# Fitting a minibinder to Centromere protein M

The surface of human Centromere protein M covered here is a patch of helices and loops, where oily and aromatic side chains lie among polar and charged ones. A script made swaps in a 65-residue minibinder against this target, each time working from the best design so far, called the parent sequence. Nothing was measured at the bench: all structures and outcomes came from computational prediction.

Target sequence: MSVLRPLDKLPGLNTATILLVGTEDALLQQLADSMLKEDCASELKVHLAKSLPLPSSVNRPRIDLIVFVVNLHSKYSLQNTEESLRHVDASFFLGKVCFLATGAGRESHCSIHRHTVVKLAHTYQSPLLYCDLEVEGFRATMAQRLVRVLQICAGHVPGVSALNLLSLLRSSEGPSLEDL

Starting binder: GKEIEFSKIYLRILVRAFKEYGGDEDVDELIDEEDEEEDVRVDFEKFIRFQSKLQILLEEEERNQ

Here is the predicted structure of the unmutated complex.
Amino acid sequence: MSVLRPLDKLPGLNTATILLVGTEDALLQQLADSMLKEDCASELKVHLAKSLPLPSSVNRPRIDLIVFVVNLHSKYSLQNTEESLRHVDASFFLGKVCFLATGAGRESHCSIHRHTVVKLAHTYQSPLLYCDLEVEGFRATMAQRLVRVLQICAGHVPGVSALNLLSLLRSSEGPSLEDL
Amino acid sequence: GKEIEFSKIYLRILVRAFKEYGGDEDVDELIDEEDEEEDVRVDFEKFIRFQSKLQILLEEEERNQ
Repeated sequence: MSVLRPLDKLPGLNTATILLVGTEDALLQQLADSMLKEDCASELKVHLAKSLPLPSSVNRPRIDLIVFVVNLHSKYSLQNTEESLRHVDASFFLGKVCFLATGAGRESHCSIHRHTVVKLAHTYQSPLLYCDLEVEGFRATMAQRLVRVLQICAGHVPGVSALNLLSLLRSSEGPSLEDL
Repeated sequence: GKEIEFSKIYLRILVRAFKEYGGDEDVDELIDEEDEEEDVRVDFEKFIRFQSKLQILLEEEERNQ
């Protein structure tokens, strides 16, 4: 069972760690840079990976949230995500996984990949967000949103847990992920 | 009672985690494998009880690390 697990032992109480997974190396780095610019109380740590499983490192970081960045115009990006999901420990699927689809602003073939990503998010009962990550303003707004979600997943928001947030997001009475 | 619709794949993931982390109840009834639909409807109160037990198991696992 070579799956990604939250293996870190007693991280700093104020640390919140996100793993960004995707084949779009430059977009991942730009999103990470935008998140690290955010002024927040938590100590943010951002890890990047092209795919899962992670390399055989003996010192795996604790991960509070995994975000799969999927390019809607790339079959390879989608296939990479589908394969990587097989290496995620079940505990992450209790509100600690999120899908971020990029490339929606180019309309040819988008509907084919959008439908597939919607189905993927439903299959894993995980939130799906859309953002044109190549546009700095949209990327900055998404970075702010992801920092807030990450703080919830890391237990830094009193009274709210990742599982409670997920339940609320699926309720007709709860906020949408975009309202965070 | 009230029912909620879930992906079968998602419920299988949760049931596997429950068993892996030491859950001692038979939770296989949450999934009707003879129904070939991709989604299943689950009693809300039954799911909430299962979810609460799973949360406890995960919290215990984190404390033991």

Residues below belong to the binder unless labelled as the target's.

## Around the target's D89 and S91

Step 1 swapped Y to K at position 21, in the first helix. The starting design had no reliable placement on the target, so the tyrosine's contacts were unknown. The variant was predicted to perform slightly better and became the parent sequence. K21 made no consistent contact, leaving the gain unexplained.

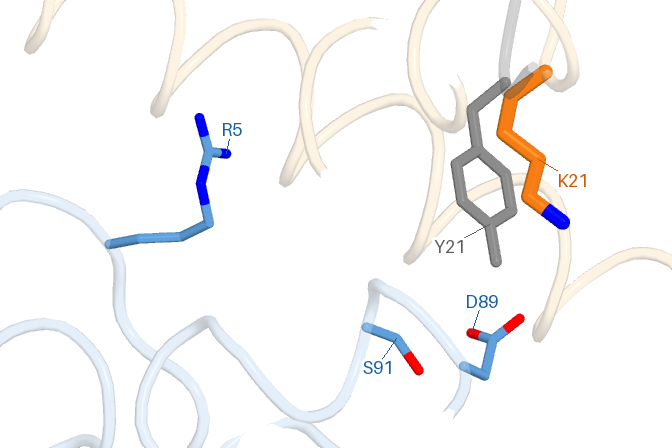
Y to K at position 21, with the old side chain gray, the new one orange and target residues R5, D89 and S91 blue. These views use one predicted model apiece and draw its polar contacts as dashes; the text goes by what most predictions agree on, which may be fewer bonds.

Step 2 combined E to D at position 38 with L to S at position 58. E38, in a loop, grazed target K119, while L58, in the second helix, rested on target S91. Scored against the target, the pair showed about the same predicted affinity and was not kept. The binder's placement became uncertain, so no new contacts could be read.

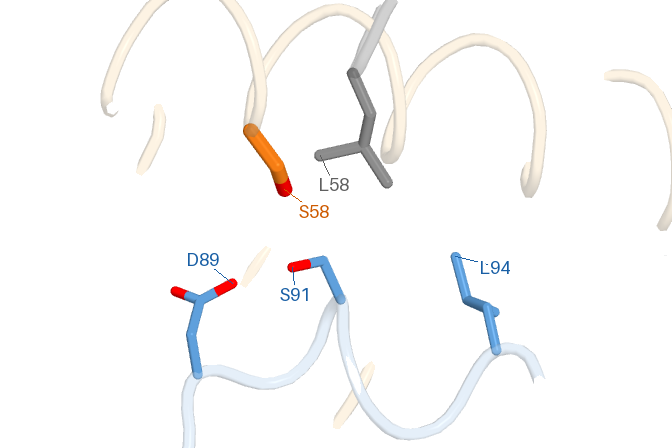
L to S at position 58, with target D89, S91 and L94.

## The strands and helices facing target F93 and Q125

Step 3 swapped S to P at position 7 and I to L at position 13. S7, in the first strand, lay against target T123 and hydrogen-bonded to its backbone. I13, in the first helix, touched target A90 and Y124. With both swaps in place, predicted affinity was higher, and both were kept. P7 lay across target H122, T123 and Q125, and L13 met target A90 and F93, although I9 and Y10 each gave up a contact. Proline's rigid ring may have repaid the lost hydrogen bond with broader packing, but leucine could also have contributed.

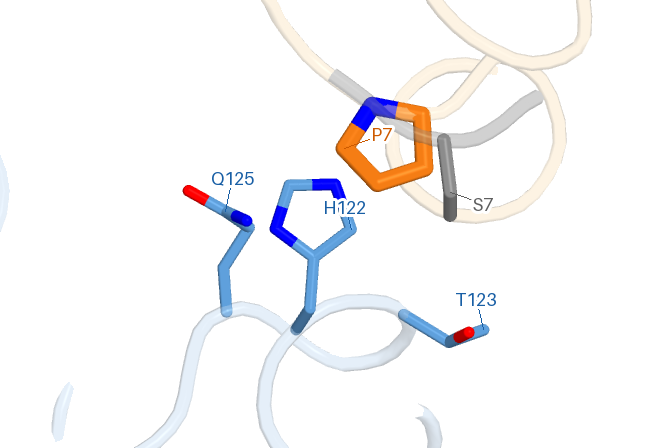
S to P at position 7, with target H122, T123 and Q125.

Step 4 tried Y to F at position 10 and Q to Y at position 65. Y10, in the first helix, nestled against target F93, Y124 and Q125 and hydrogen-bonded to that phenylalanine's backbone. The terminal Q65 brushed target L7 and D8. In the prediction, this variant performed far worse than the parent sequence and was dropped. No dependable binding position remained. Phenylalanine lacks the hydroxyl that made the hydrogen bond, a plausible cause, though the swaps were not separated.

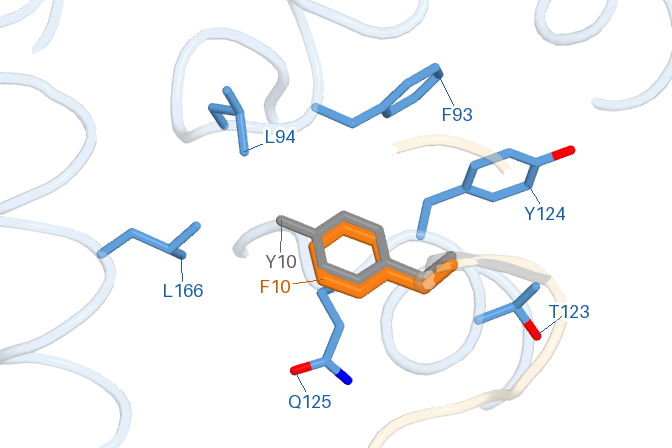
Y to F at position 10, with target residues including F93, Y124 and Q125.

Step 5 paired K to Y at position 21 with Q to L at position 51. K21 sat near the like-charged target R5, and Q51, in the second helix, leaned on target L94 and L163. The computed result was a large loss in affinity, and the pair was discarded. The binder no longer settled convincingly. Branched leucine may have fitted poorly where glutamine had reached, but either swap could have been responsible.

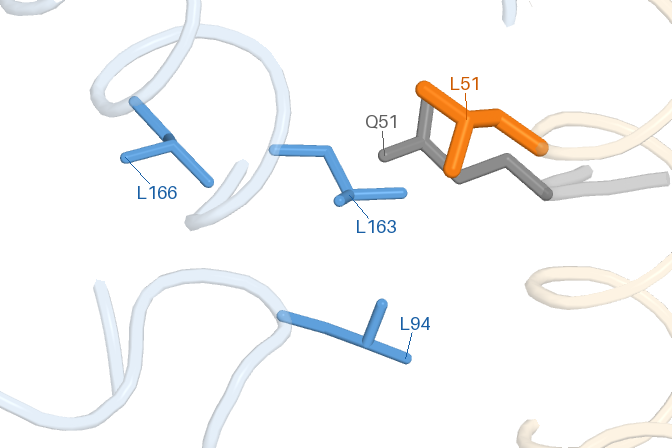
Q to L at position 51, with target L94, L163 and L166.

Step 6 swapped F to Y at position 6 and D to E at position 39, one in each strand. F6 lay against target Q125 and R170, and D39 hydrogen-bonded to target H122. Once these were in the sequence, modelled affinity rose, and both carried forward. The contacts stayed the same. Tyrosine's hydroxyl may suit its polar neighbours, or the longer glutamate may reach the histidine more comfortably.

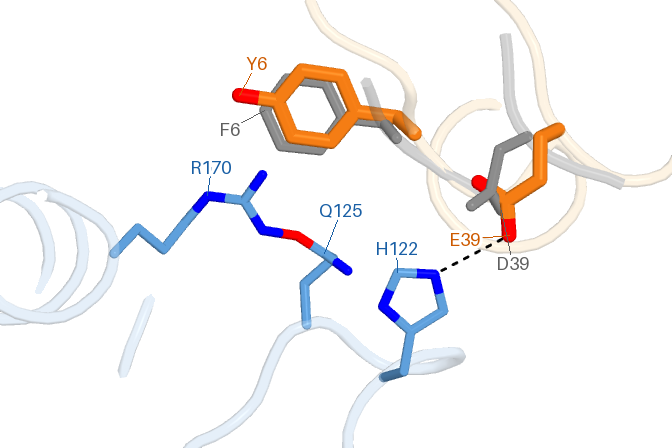
F to Y at position 6 and D to E at position 39, with target H122, Q125 and R170.

## The helices over target A90 and L94

Step 7 swapped A to F at position 17, where the first helix just reached target A90. The variant was predicted to fare far worse than the parent sequence, so alanine stayed. No clear binding arrangement survived, suggesting too little room for an aromatic ring.

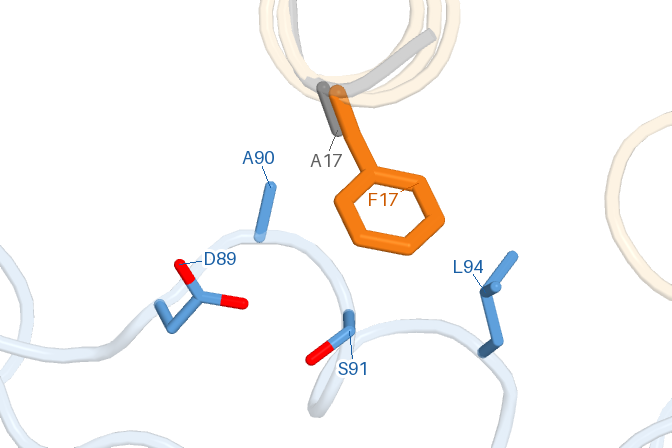
A to F at position 17, with target D89, A90, S91 and L94.

Step 8 tried D to N at position 24 and Q to K at position 55. D24, in a loop, had no regular target partner, while Q55, in the second helix, skimmed target L94 and L163. The prediction showed a slight loss in affinity, and neither swap was kept. N24 remained unengaged, K55 only grazed target L163, and Q51 lost its packing there. A charge beside these leucines may have been unwelcome, even with a new salt bridge between E38 and target K119.

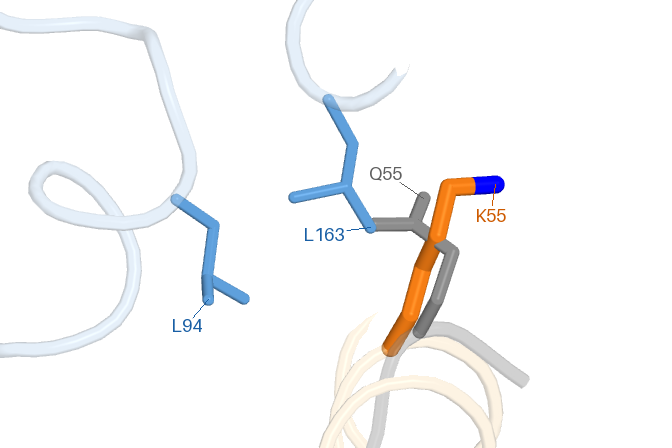
Q to K at position 55, with target L94 and L163.

Step 9 combined L to Y at position 13 with Q to M at position 55. L13 now sat against target F93 and Y124, and Q55 lightly touched target L94 and L163. With these swaps, expected affinity was far lower, and the parent sequence stood. The binder could not be placed reliably, perhaps because tyrosine crowded the target's two aromatic rings, although methionine may share the blame.

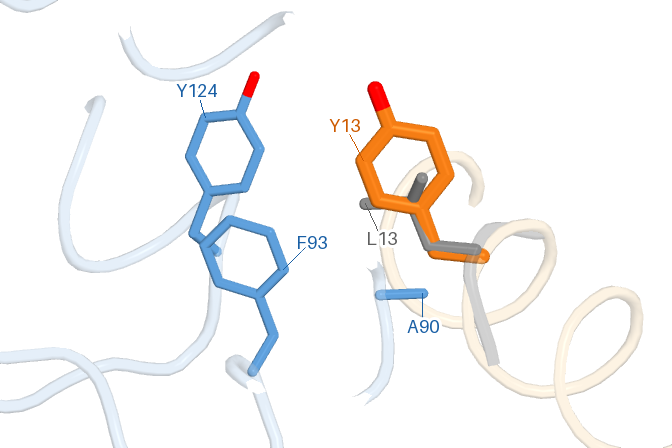
L to Y at position 13, with target A90, F93 and Y124.

Step 10 swapped Y to M at position 6 and L to W at position 13. Y6 rested on target Q125 and R170, and L13 on target F93 and Y124. The modelled variant performed far worse and was rejected. Its position on the target was unresolved. Another large ring at position 13 strengthened the suspicion of crowding, again without isolating it.

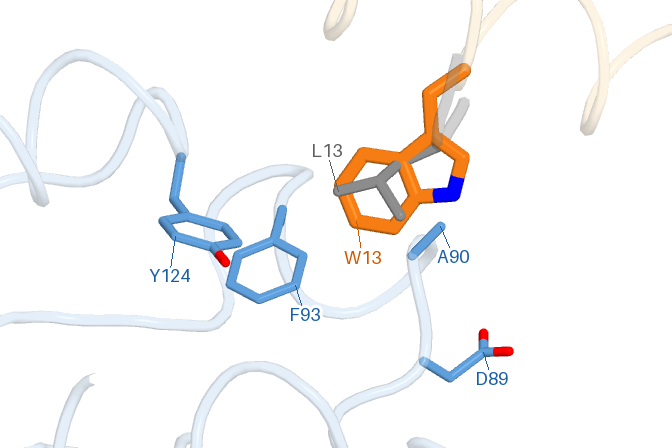
L to W at position 13, with target D89, A90, F93 and Y124.

## Beside the target's L163 and R170

Step 11 made two swaps in the second helix: Q to E at position 51 and L to M at position 54. Q51 touched target L163, and L54 touched target L94. Scoring gave a loss in predicted affinity, so both were dropped. E51 met both leucines and formed a salt bridge with target R170, while M54 stayed on target L94. However, Y6 lost its packing on target R170 and L13 on target F93, which may have outweighed the new interactions.

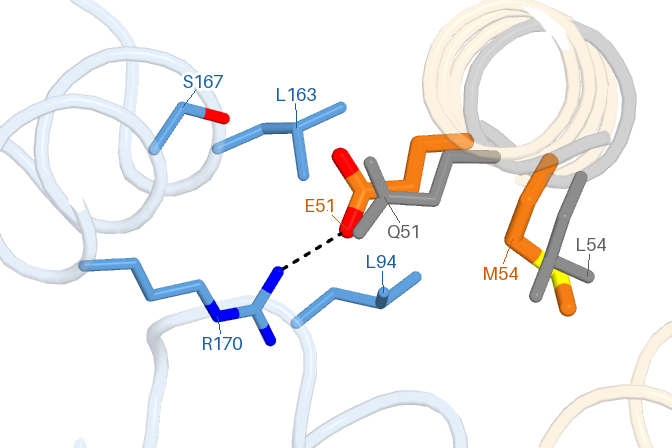
Q to E at position 51 and L to M at position 54, with target L94, L163, S167 and R170.

Step 12 tried Q to F at position 51 and Q to D at position 65. Q51 lay on target L163, and Q65 had no lasting contact. With both installed, computed affinity was essentially unchanged, and the parent sequence stayed. The binder shifted, with F51 on target L94 and D65 in a salt bridge with target R60. Contacts gained at K2, I4 and L14 may have balanced those lost at Y6, P7 and L58.

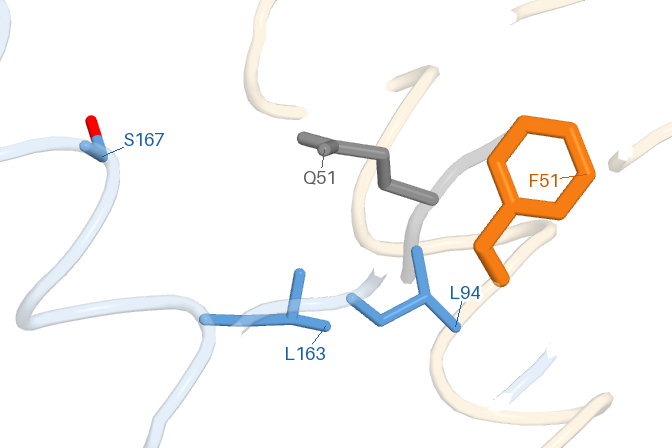
Q to F at position 51, with target L94, L163 and S167.

Step 13 swapped Y to E at position 6, replacing the ring that lay against target Q125 and R170. The variant was predicted to perform on par with the parent sequence and was not adopted. E6 formed a salt bridge with target R170, and I9 and E38 gained contacts. Together these apparently compensated for the missing ring.

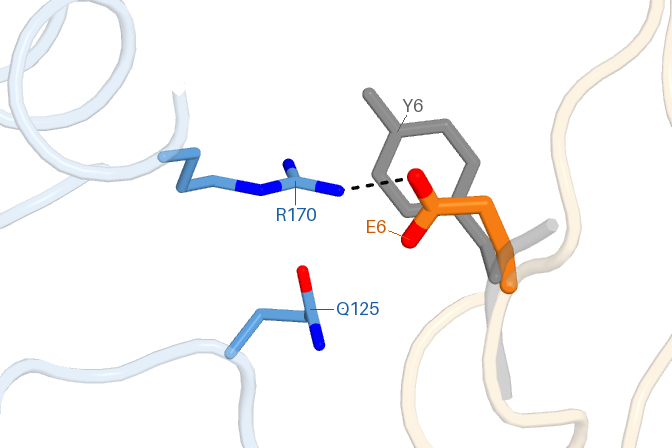
Y to E at position 6, with target Q125 and R170.

## The rim of the interface

Step 14 paired I to V at position 4 with F to E at position 44. I4, in the first strand, brushed target R170, while F44, in the second helix, had no stable target contact. The result was a predicted gain in affinity, and both were kept. Neither new residue engaged the target steadily, though I9 settled onto target T123. The contacts offer little explanation, and the effect may have been indirect.

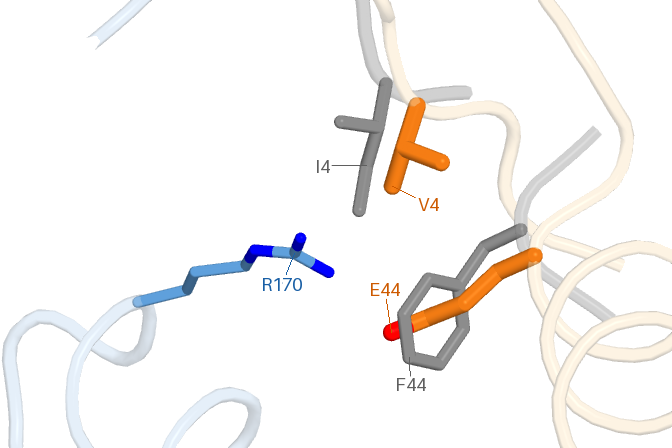
I to V at position 4 and F to E at position 44, with target R170.

Step 15 swapped E to W at position 29 and L to V at position 58. E29, in a loop, had no consistent target partner, and L58 rested on target S91. Once both were in, expected affinity was higher, and they joined the parent sequence. W29 stayed unengaged, V58 remained on target S91, and Q51 and Q55 now pressed against target L94. The smaller valine may have let the second helix sit closer, though a role for tryptophan cannot be excluded.

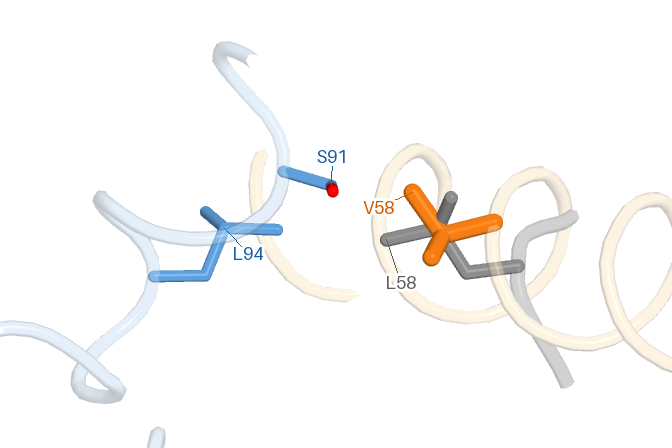
L to V at position 58, with target S91 and L94.

Step 16 swapped K to Y at position 21, where lysine grazed target D89. The variant performed about level with the parent sequence in the prediction, so lysine stayed. Y21 hydrogen-bonded to target D89 and touched target S91. Those gains were possibly offset as E20 approached the like-charged target D89 and both Y6 and Q51 lost some packing. This result points toward position 51 as the trouble in step 5, although the surrounding sequence had since changed.

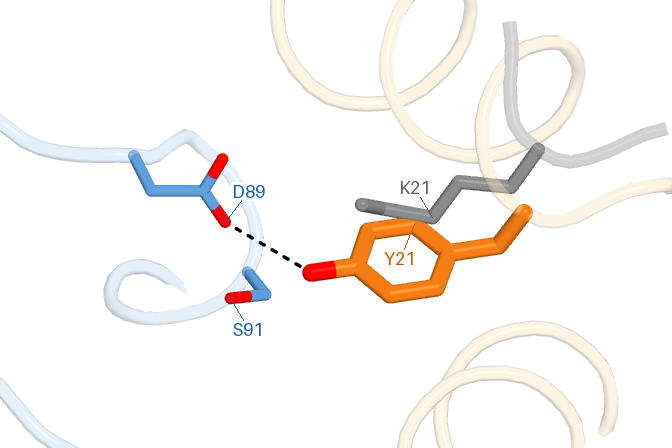
K to Y at position 21, with target D89 and S91.

## The whole interface

The best design came from step 15. It was predicted to be far better than the start, with moderate confidence in its interface, and carried V4, Y6, P7, L13, K21, W29, E39, E44 and V58 as its changes.

Final binder: GKEVEYPKIYLRLLVRAFKEKGGDEDVDWLIDEEDEEEEVRVDEEKFIRFQSKLQILVEEEERNQ

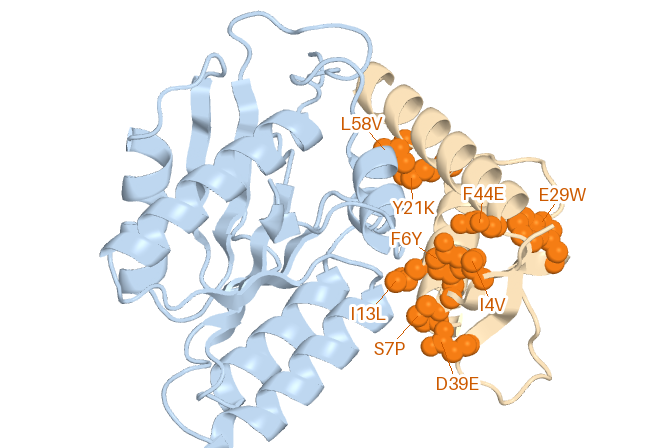
The final complex, with the target pale blue, the binder pale orange and side chains that differ from the start as orange spheres.

The predictions favor a tyrosine at position 10 that both packs and hydrogen-bonds to the backbone of target F93, next to a medium-sized hydrophobic L13 against target F93 and Y124. Compact P7 and nonpolar I9 cover the area around target T123, and E39 supplies a hydrogen bond to target H122. Position 6 can meet target R170 with either tyrosine or glutamate. Target L94 is covered by L14, L54 and the uncharged Q51 and Q55, while a small hydrophobic V58 sits on target S91.

They argue against a bulky ring at position 17 and, less certainly because those swaps came in pairs, against large aromatics at 13, removing the hydroxyl at 10, and leucine or glutamate at 51. They also favor preserving existing packing over chasing salt bridges, since no variant that added one improved on its parent sequence.